# Redesigning a nanobody against a PilZ domain-containing protein

The target is a PilZ domain-containing protein from Gammaproteobacteria, possibly just one domain of it: MKFCLALPKAERKLLTPSGTAFALTVDSNTFGYFQTGAPIQWQFTLRVTPQHYVELPDPPRVRQVKEQPDEHWLTIERVENFDGELLKQLITWSYQQAQTL

The starting binder is a 112-residue nanobody: EVQLVESGGGLVQAGGSLRLSCVASGISSSKLIIAWYRQPPGNERDWVATILLDRPMLADSVKGRFTVSRDNAKNTLYLQMNSLEPEDTATYYCWDILRNIWGQGTLVTVSS

Co-folded model of the target and the binder:
């Protein structure tokens, strides 16, 4: 969370009144989604390169979002357990794509 | 620019079913994050459901009775309401969360 909100003009938008899901946006374009499961564990969904969309999936820990396959969204099921340095690189790329739209 | 239009409301008997539609214009429905809210007579708007990519999120009061879906070919989002109760009587709205755009609403009346 802190890394995402430190990006220039990044905002958080609540998707549920209880705060169990929210979108991260820049200029009204979404670069990531946070969702909590039960128990309290955060899933994080972001856009990735087409190559990462094919290579990074490792079900159930990292899965493709298939509802919008042309947009290349991946979900990380327990983001707190994911490689922090790789995650920052992925977030930066998703953010940069959202800025250019 | 972006507009949302709800339809499908009406009078239905308790225990019945009704499907509401939210037709989007000015943007593809595949790029929308839509919430359904309802406003009972004389009360504030209450959250009903949100659809996020491949995941619906539903208020506890409607879980097991309502579902949400999307038909991108028709640029439409749906709220399927089953096992309706008189307490479900309200004007139902769809809301584009990111752009803060609301539809005009469609009235659902559930008679006992």
């Amino acid at each position: 969370m802190k890394f995402c909100l430190a990006l220039p003009k990044a905002e958080r938008k609540l998707l549920t009144p209880s705060g169990t899901a929210f979108a991260l946006t820049v200029d009204s374009n979404t670069f990531g989604y946070f969702q909590t499961g039960a128990p309290i564990q955060w899933q994080f969904t972001l856009r990735v390169t087409p190559q990462h969309y094919v290579e990074l999936p490792d079900p159930p820990r990292v899965r493709q979002v298939k509802e919008q396959p042309d947009e290349h969204w991946l979900t990380i099921e327990r983001v707190e357990n994911f490689d922090g340095e790789l995650l920052k690189q992925l977030i930066t790329w998703s953010y940069q794509q959202a800025q250019t739209l | 620019e972006v507009q949302l239009v709800e339809s499908g409301g009406g009078l239905v008997q308790a225990g019945g079913s009704l499907r509401l539609s939210c037709v989007a214009s000015g943007i593809s429905s595949s790029k929308l994050i839509i919430a359904w809210y309802r406003q009972p007579p004389g009360n504030e708007r209450d959250w009903v459901a949100t659809i996020l990519l491949d995941r619906p999120m539903l208020a506890d009061s409607v879980k097991g009775r309502f579902t949400v879906s999307r038909d991108n070919a028709k640029n439409t989002l749906y709220l399927q309401m089953n096992s309706l109760e008189p307490e479900d009587t309200a004007t139902y709205y769809c809301w584009d969360i990111l752009r803060n755009i609301w539809g005009q609403g469609t009235l659902v009346t559930v008679s006992s």

Residues are numbered sequentially along each chain, not by an antibody scheme. Every structure and binding change here is a computational prediction, not a measurement.

The site spans several target strands and nearby loops. Binder I33, L52 and I97 gather around target L15, while binder L53 lies against target Y33, V65 and W73. Binder T50 hydrogen-bonds to the backbone of target L15, and binder D54 forms a salt bridge with target R63. Each variant is built on and compared with the baseline, the best design so far.

1. Q: How does L98→T affect binding? A: Predicted binding is unchanged, and the starting design stays the baseline. In the CDR3 loop, leucine rests against target K13, whereas threonine meets target T25 and hydrogen-bonds to target S28. The two arrangements appear to be worth about the same.

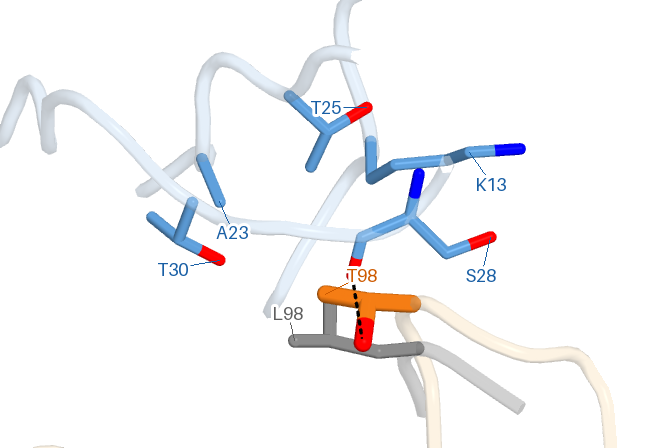
L98→T near target K13, T25 and S28, with the old side chain gray, the new one orange and target residues blue. The close-ups each come from a single predicted structure, whose polar contacts are dashed; only those that persist from model to model count as bonds in the text.

2. Q: What do K31→R, R55→I and M57→F do to binding? A: Nothing notable in the prediction, so the baseline stands. In CDR1, R31 gains a hydrogen bond to target N29. In CDR2, I55 gives up a hydrogen bond to target Q43, removes a positive charge near target R63 and leans on target Y33. F57 keeps methionine's contacts with target T16 and A21 and adds L15 and Q35. Losses elsewhere, including binder L53's contact with target V65, may offset the gains.

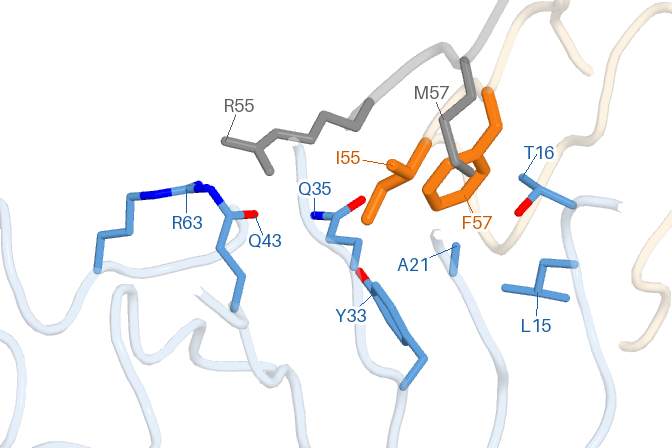
M57→F and R55→I with target L15, T16, Y33 and R63.

3. Q: Are S30→D, T50→D, L52→M and D54→G harmful or helpful? A: Very harmful, the model predicts, and they are dropped. The variant has no reliable placement, so only the old contacts offer clues. Glycine cannot keep the salt bridge to target R63, and D50 would put a charge beside hydrophobic target L15. Either could contribute.

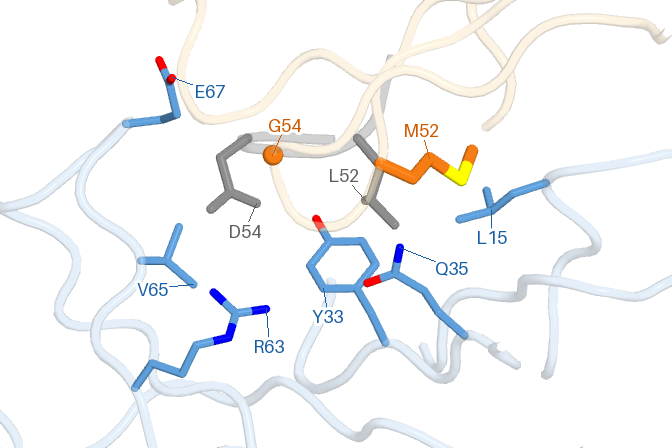
L52→M and D54→G overlaid on the baseline's pose, near target L15, Y33 and R63.

4. Q: What is the outcome of I33→W, R55→S, I97→K and L98→T? A: Predicted binding is severely impaired, and the baseline stays. The model cannot settle on a binding position. Both isoleucines touched target L15, so a bulky ring and a charge there are plausible culprits, especially as L98→T was neutral alone.

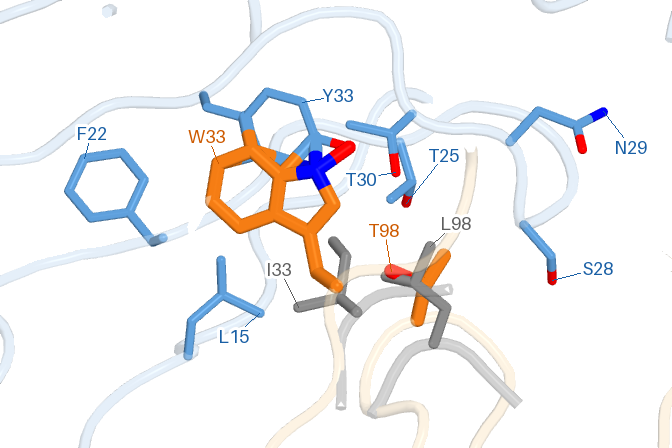
I33→W and L98→T with target L15, T25, T30 and Y33.

5. Q: What does K31→R do on its own? A: Modelled binding holds steady, and the substitution is not kept. Lysine had no stable partner, and arginine only grazes target E71 and L101. Neighboring binder S30 adds contacts with target Q68 and E71, to no evident benefit.

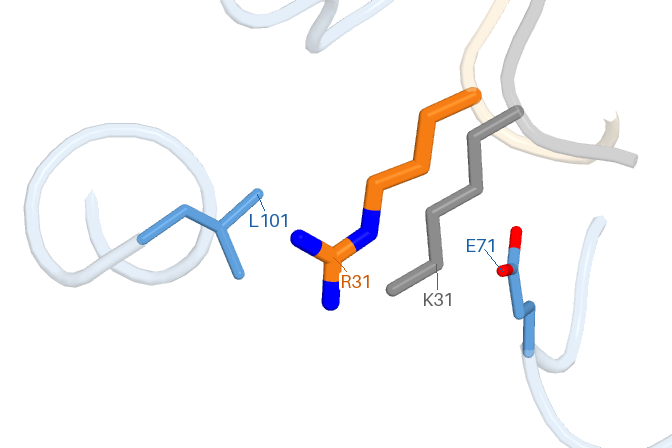
K31→R beside target E71 and L101.

6. Q: Do K31→F, T50→F, D54→N and M57→W help or hurt? A: They hurt predicted binding badly and are discarded. No trustworthy complex emerges. Phenylalanine lacks the hydroxyl that T50 offers the backbone of target L15, and asparagine lacks D54's charge for target R63. The large rings may also crowd the interface.

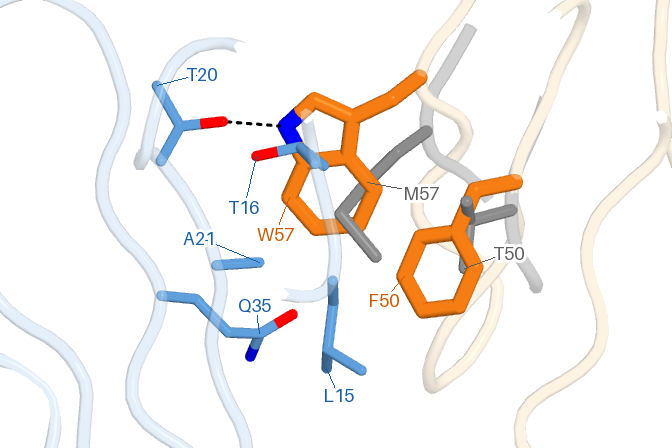
M57→W and T50→F near target L15, T16, A21 and Q35.

7. Q: How does binding respond to S30→F, K31→R and L98→P? A: It is predicted to improve, and this variant becomes the baseline. Where serine made a backbone hydrogen bond to target Q68, F30 lies against target Q68 and E71. R31 now forms a salt bridge with that same E71, on a helix. Position 98 shifts from target K13 to T25, while binder R99 gains a hold on target S28 and binder I33 reaches target T30. K31→R was neutral alone, so the gain probably needs at least one of its companions.

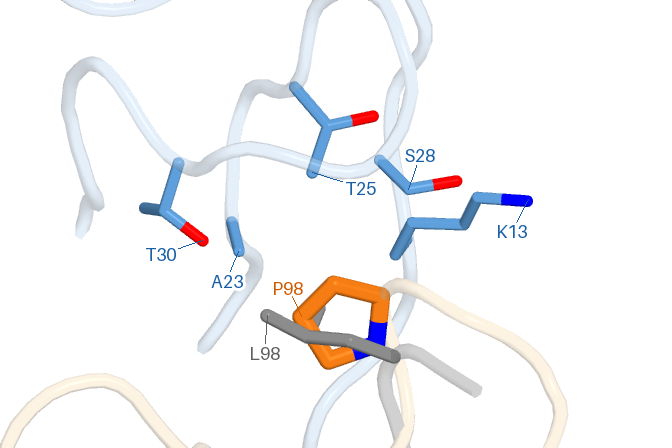
L98→P with target K13, T25, S28 and T30.

8. Q: What do F30→K, D54→Q and P98→N do to binding? A: Little, by the model's estimate, and none is carried forward. K30 stays against target Q68 and forms salt bridges with target D70 and E71. Q54 loses the bridge to target R63 and merely brushes E67. N98 exchanges contact with target T25 for hydrogen bonds to target S28 and T30. The new polar contacts may compensate for the lost bridge.

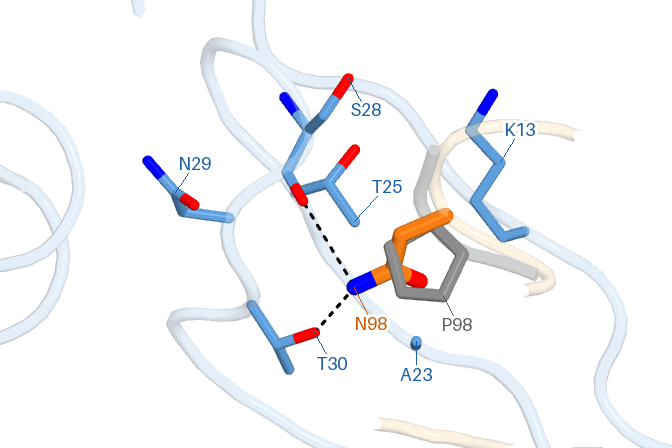
P98→N near target T25, S28 and T30.

9. Q: Are I33→Q, T50→W and I97→F harmful or helpful? A: Strongly harmful in the prediction, so the baseline holds. There is no dependable structure to inspect, but all three original residues contact target L15. Surrounding that leucine with a polar amide and two large rings probably spoils a close fit.

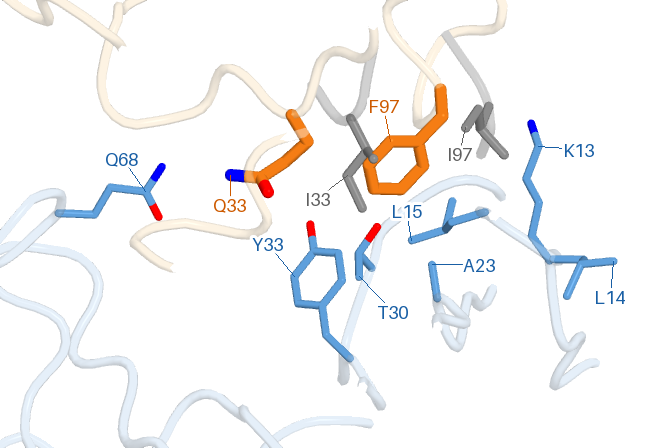
I97→F and I33→Q around target L15, with K13, T30 and Y33.

10. Q: What comes of R31→F, I33→L and L52→Y? A: Computed binding is about the same, and the baseline is retained. F31 trades the salt bridge with target E71 for packing against target N29 and L101. L33 keeps target L15 but moves from T30 to Y33. Y52 preserves leucine's contacts with target L15 and Y33 and adds a hydrogen bond to Q35. Gains and losses seem to cancel.

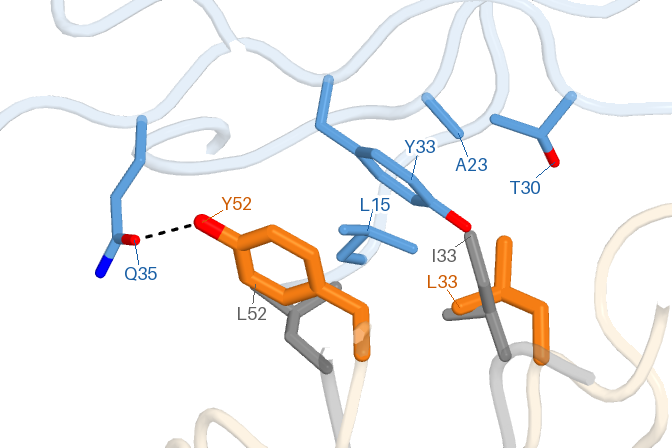
I33→L and L52→Y with target L15, T30, Y33 and Q35.

11. Q: What does M57→L do to binding? A: Nothing notable is predicted, so the baseline stands. The shorter leucine still touches target T16 but no longer reaches A21, and binder L52 loses contact with target L15. Neither contact appears essential here.

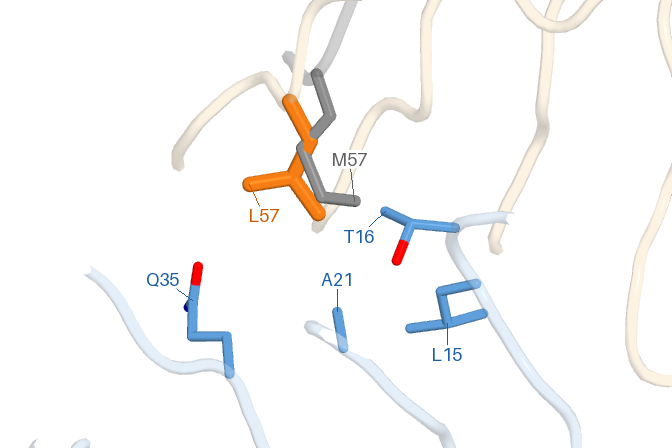
M57→L near target L15, T16 and A21.

12. Q: Do L32→M, R55→T, P56→T and M57→L help or hurt? A: They help, according to the model, and all four enter the baseline. Binder positions 32 and 56 have no lasting target contact before or after, and position 55 only skims target Q35, having also brushed Q43 before. L57 keeps target T16 and loses A21, as it did when neutral alone. The contacts do not explain the gain, though altered loop shape might.

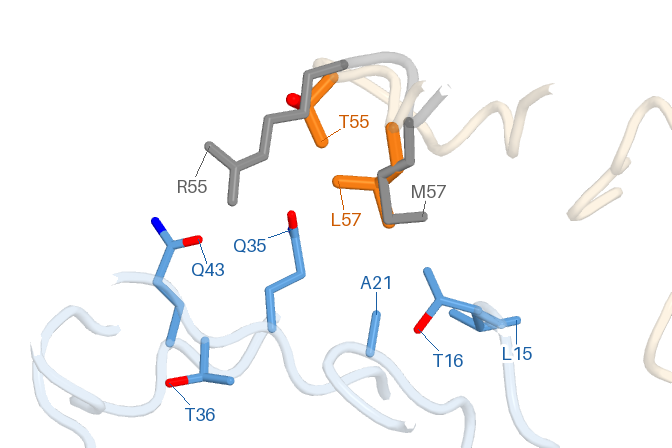
M57→L and R55→T with target T16, A21, Q35 and Q43.

13. Q: How does L58→Y affect binding? A: Predicted binding is unchanged, and leucine stays. Neither side chain at this CDR2 position engages the target, which probably explains why a larger ring makes no difference.

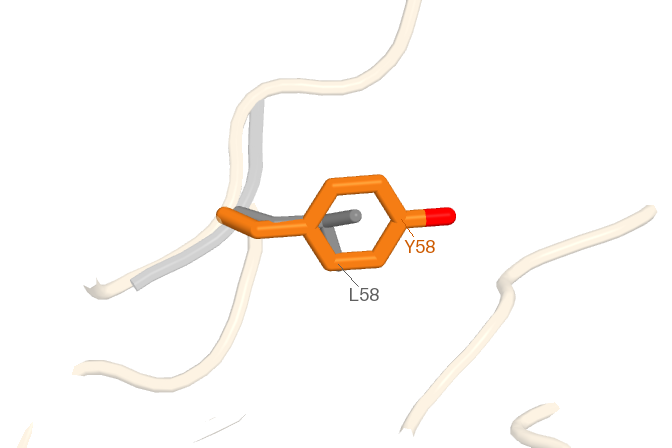
L58→Y, with no target residue close enough to draw.

14. Q: What do L52→R, L57→H and I97→R do to binding? A: They greatly weaken it in the model and are dropped. The binder's position becomes uncertain. Previously L52 sat against target Y33 and Q35, L57 against target T16, and I97 against target L15. Charged or polar replacements are probably poor partners for surfaces that these nonpolar side chains covered.

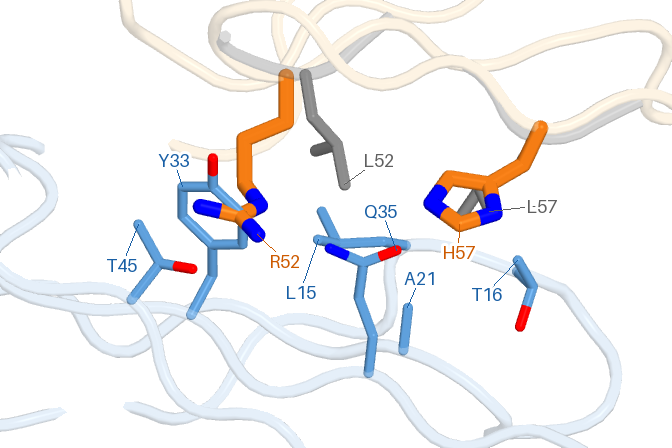
L52→R and L57→H overlaid on the baseline's pose, near target T16, Y33 and Q35.

15. Q: Is I33→V harmful or helpful? A: Harmful to predicted binding, so isoleucine remains. Valine still touches target L15 but exchanges target T30 for Y33. Binder L53 also loses target V65, and binder R31 comes near the like-charged target R47. Leucine made the same exchange in variant 10 without a net penalty, albeit with other substitutions, so valine's smaller volume may matter more than the T30 contact itself.

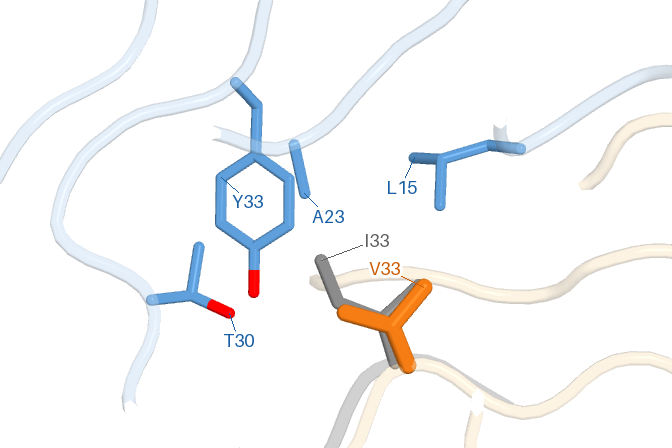
I33→V with target L15, A23, T30 and Y33.

16. Q: What is the outcome of L53→V, P98→S and R99→Y? A: Computed binding falls sharply, and the baseline stays. The new contacts cannot be read reliably. Valine may be too short to span target Y33, V65 and W73 as L53 did, while the CDR3 substitutions replace the residues holding target T25, S28 and N29. Their separate effects are unknown.

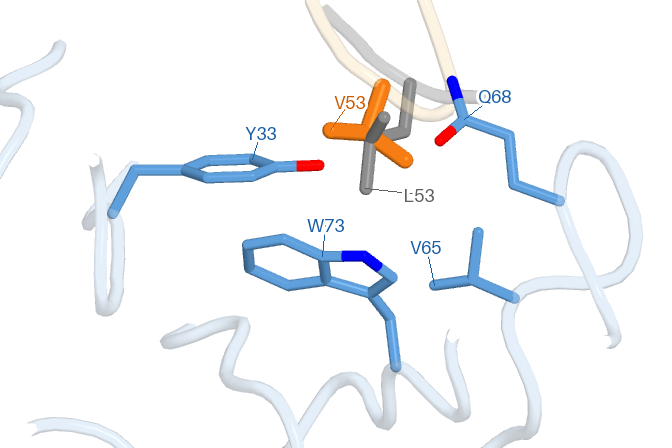
L53→V near target Y33, V65, Q68 and W73.

17. Q: What does P98→Y do to binding? A: It is predicted to weaken binding greatly, and proline is kept. Tyrosine still meets target T25, but contacts vanish elsewhere: binder F30 with target E71, binder I33 with target T30, and binder R99 with target N29. Threonine and asparagine were tolerated here in earlier variants, so the ring's bulk seems a likelier cause than the loss of proline's rigidity alone.

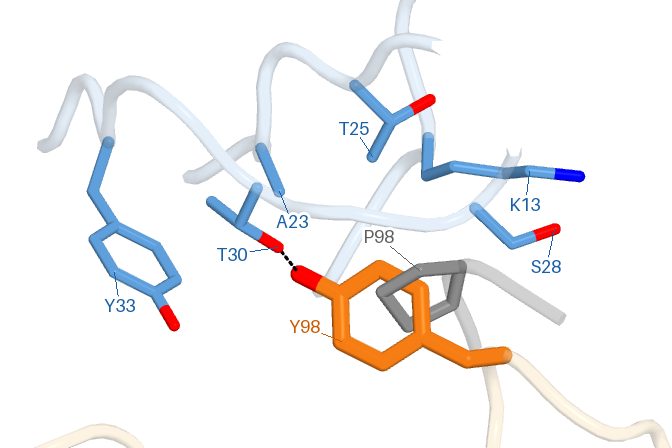
P98→Y with target K13, T25, S28 and T30.

18. Q: Is S28→P in the binder harmful or helpful? A: Helpful, the model predicts, and it joins the baseline. Neither residue at this CDR1 position makes a stable target contact, and the only contact change is that binder L53 leaves target Y33. That does not account for the gain. Proline restricts the backbone and might steady the loop carrying F30 and R31.

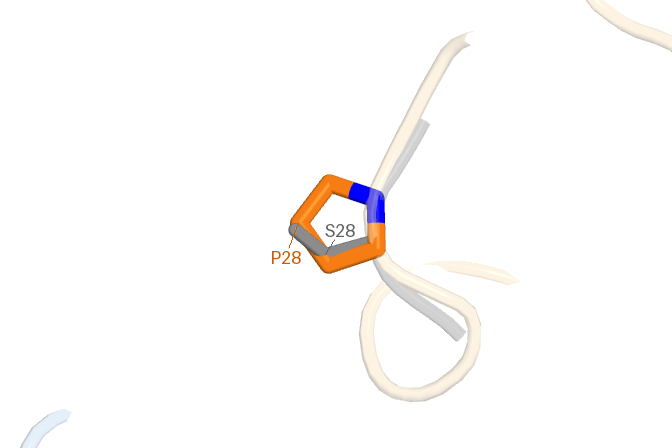
Binder S28→P, with no target residue close enough to draw.

19. Q: How does binding respond to R31→N, D54→E, L57→Q and P98→L? A: It is predicted to be far weaker, and the variant is set aside. N31 replaces the salt bridge to target E71 with hydrogen bonds to target N29 and T30. E54 keeps its bridge to target R63 but lies near negatively charged E67. Q57 adds hydrogen bonds to target T20 and Q35. L98 returns from target T25 to K13, and binder I33 and R99 lose target T30 and N29, respectively. The added hydrogen bonds apparently cannot make up for the disruption.

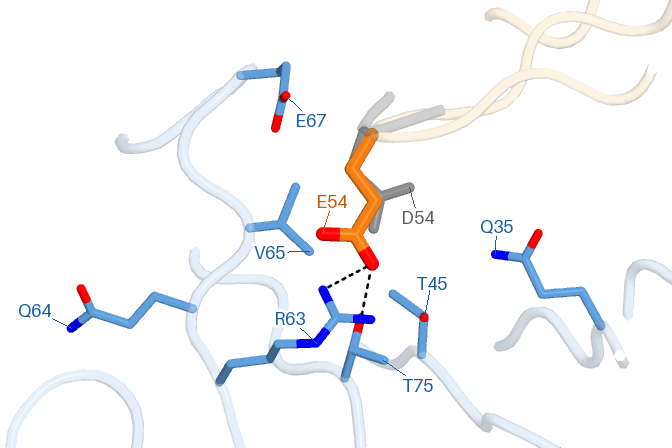
D54→E near target R63, V65, E67 and T75.

The best design overall is variant 18, predicted to bind far better than the start, with a confidently modelled interface. It carries S28→P, S30→F, K31→R, L32→M, R55→T, P56→T, M57→L and L98→P.

Its sequence is: EVQLVESGGGLVQAGGSLRLSCVASGIPSFRMIIAWYRQPPGNERDWVATILLDTTLLADSVKGRFTVSRDNAKNTLYLQMNSLEPEDTATYYCWDIPRNIWGQGTLVTVSS

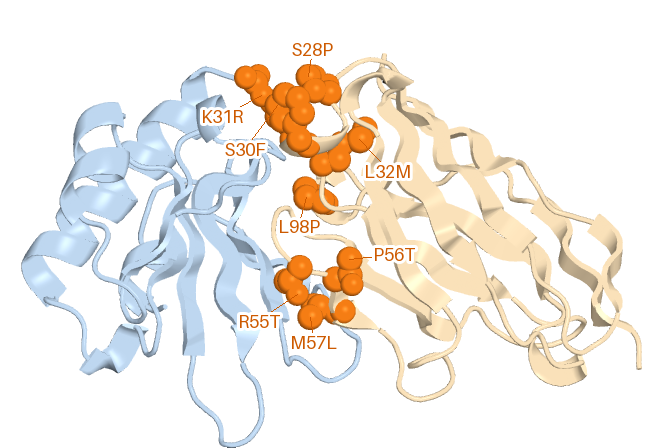
The whole final complex, with the target pale blue, the binder pale orange and the side chains that differ from the start as orange spheres.

Against this target, the predictions favor a close-fitting nonpolar center. Binder I33 and I97 cover target L15, while a small polar T50 bonds to its backbone. Binder L52 lies against target Y33 and Q35, binder L53 against target V65 and W73, and binder W47 and L57 against target T16.

Around that center, they favor complementary charges, with binder R31 facing target E71 and binder D54 facing target R63, although each bridge was lost without net cost in a variant that gained other contacts. Binder F30 covers target Q68 and E71, and a compact P98 sits on target T25 while binder R99 bonds to target S28 and N29. Proline at binder position 28 improves predicted binding without a direct contact.

The clearest things to avoid are shrinking binder I33 to valine and putting a bulky tyrosine at position 98. Charges or large rings at binder positions 33, 50 and 97, around target L15, also look unfavorable, though that evidence comes only from combined substitutions.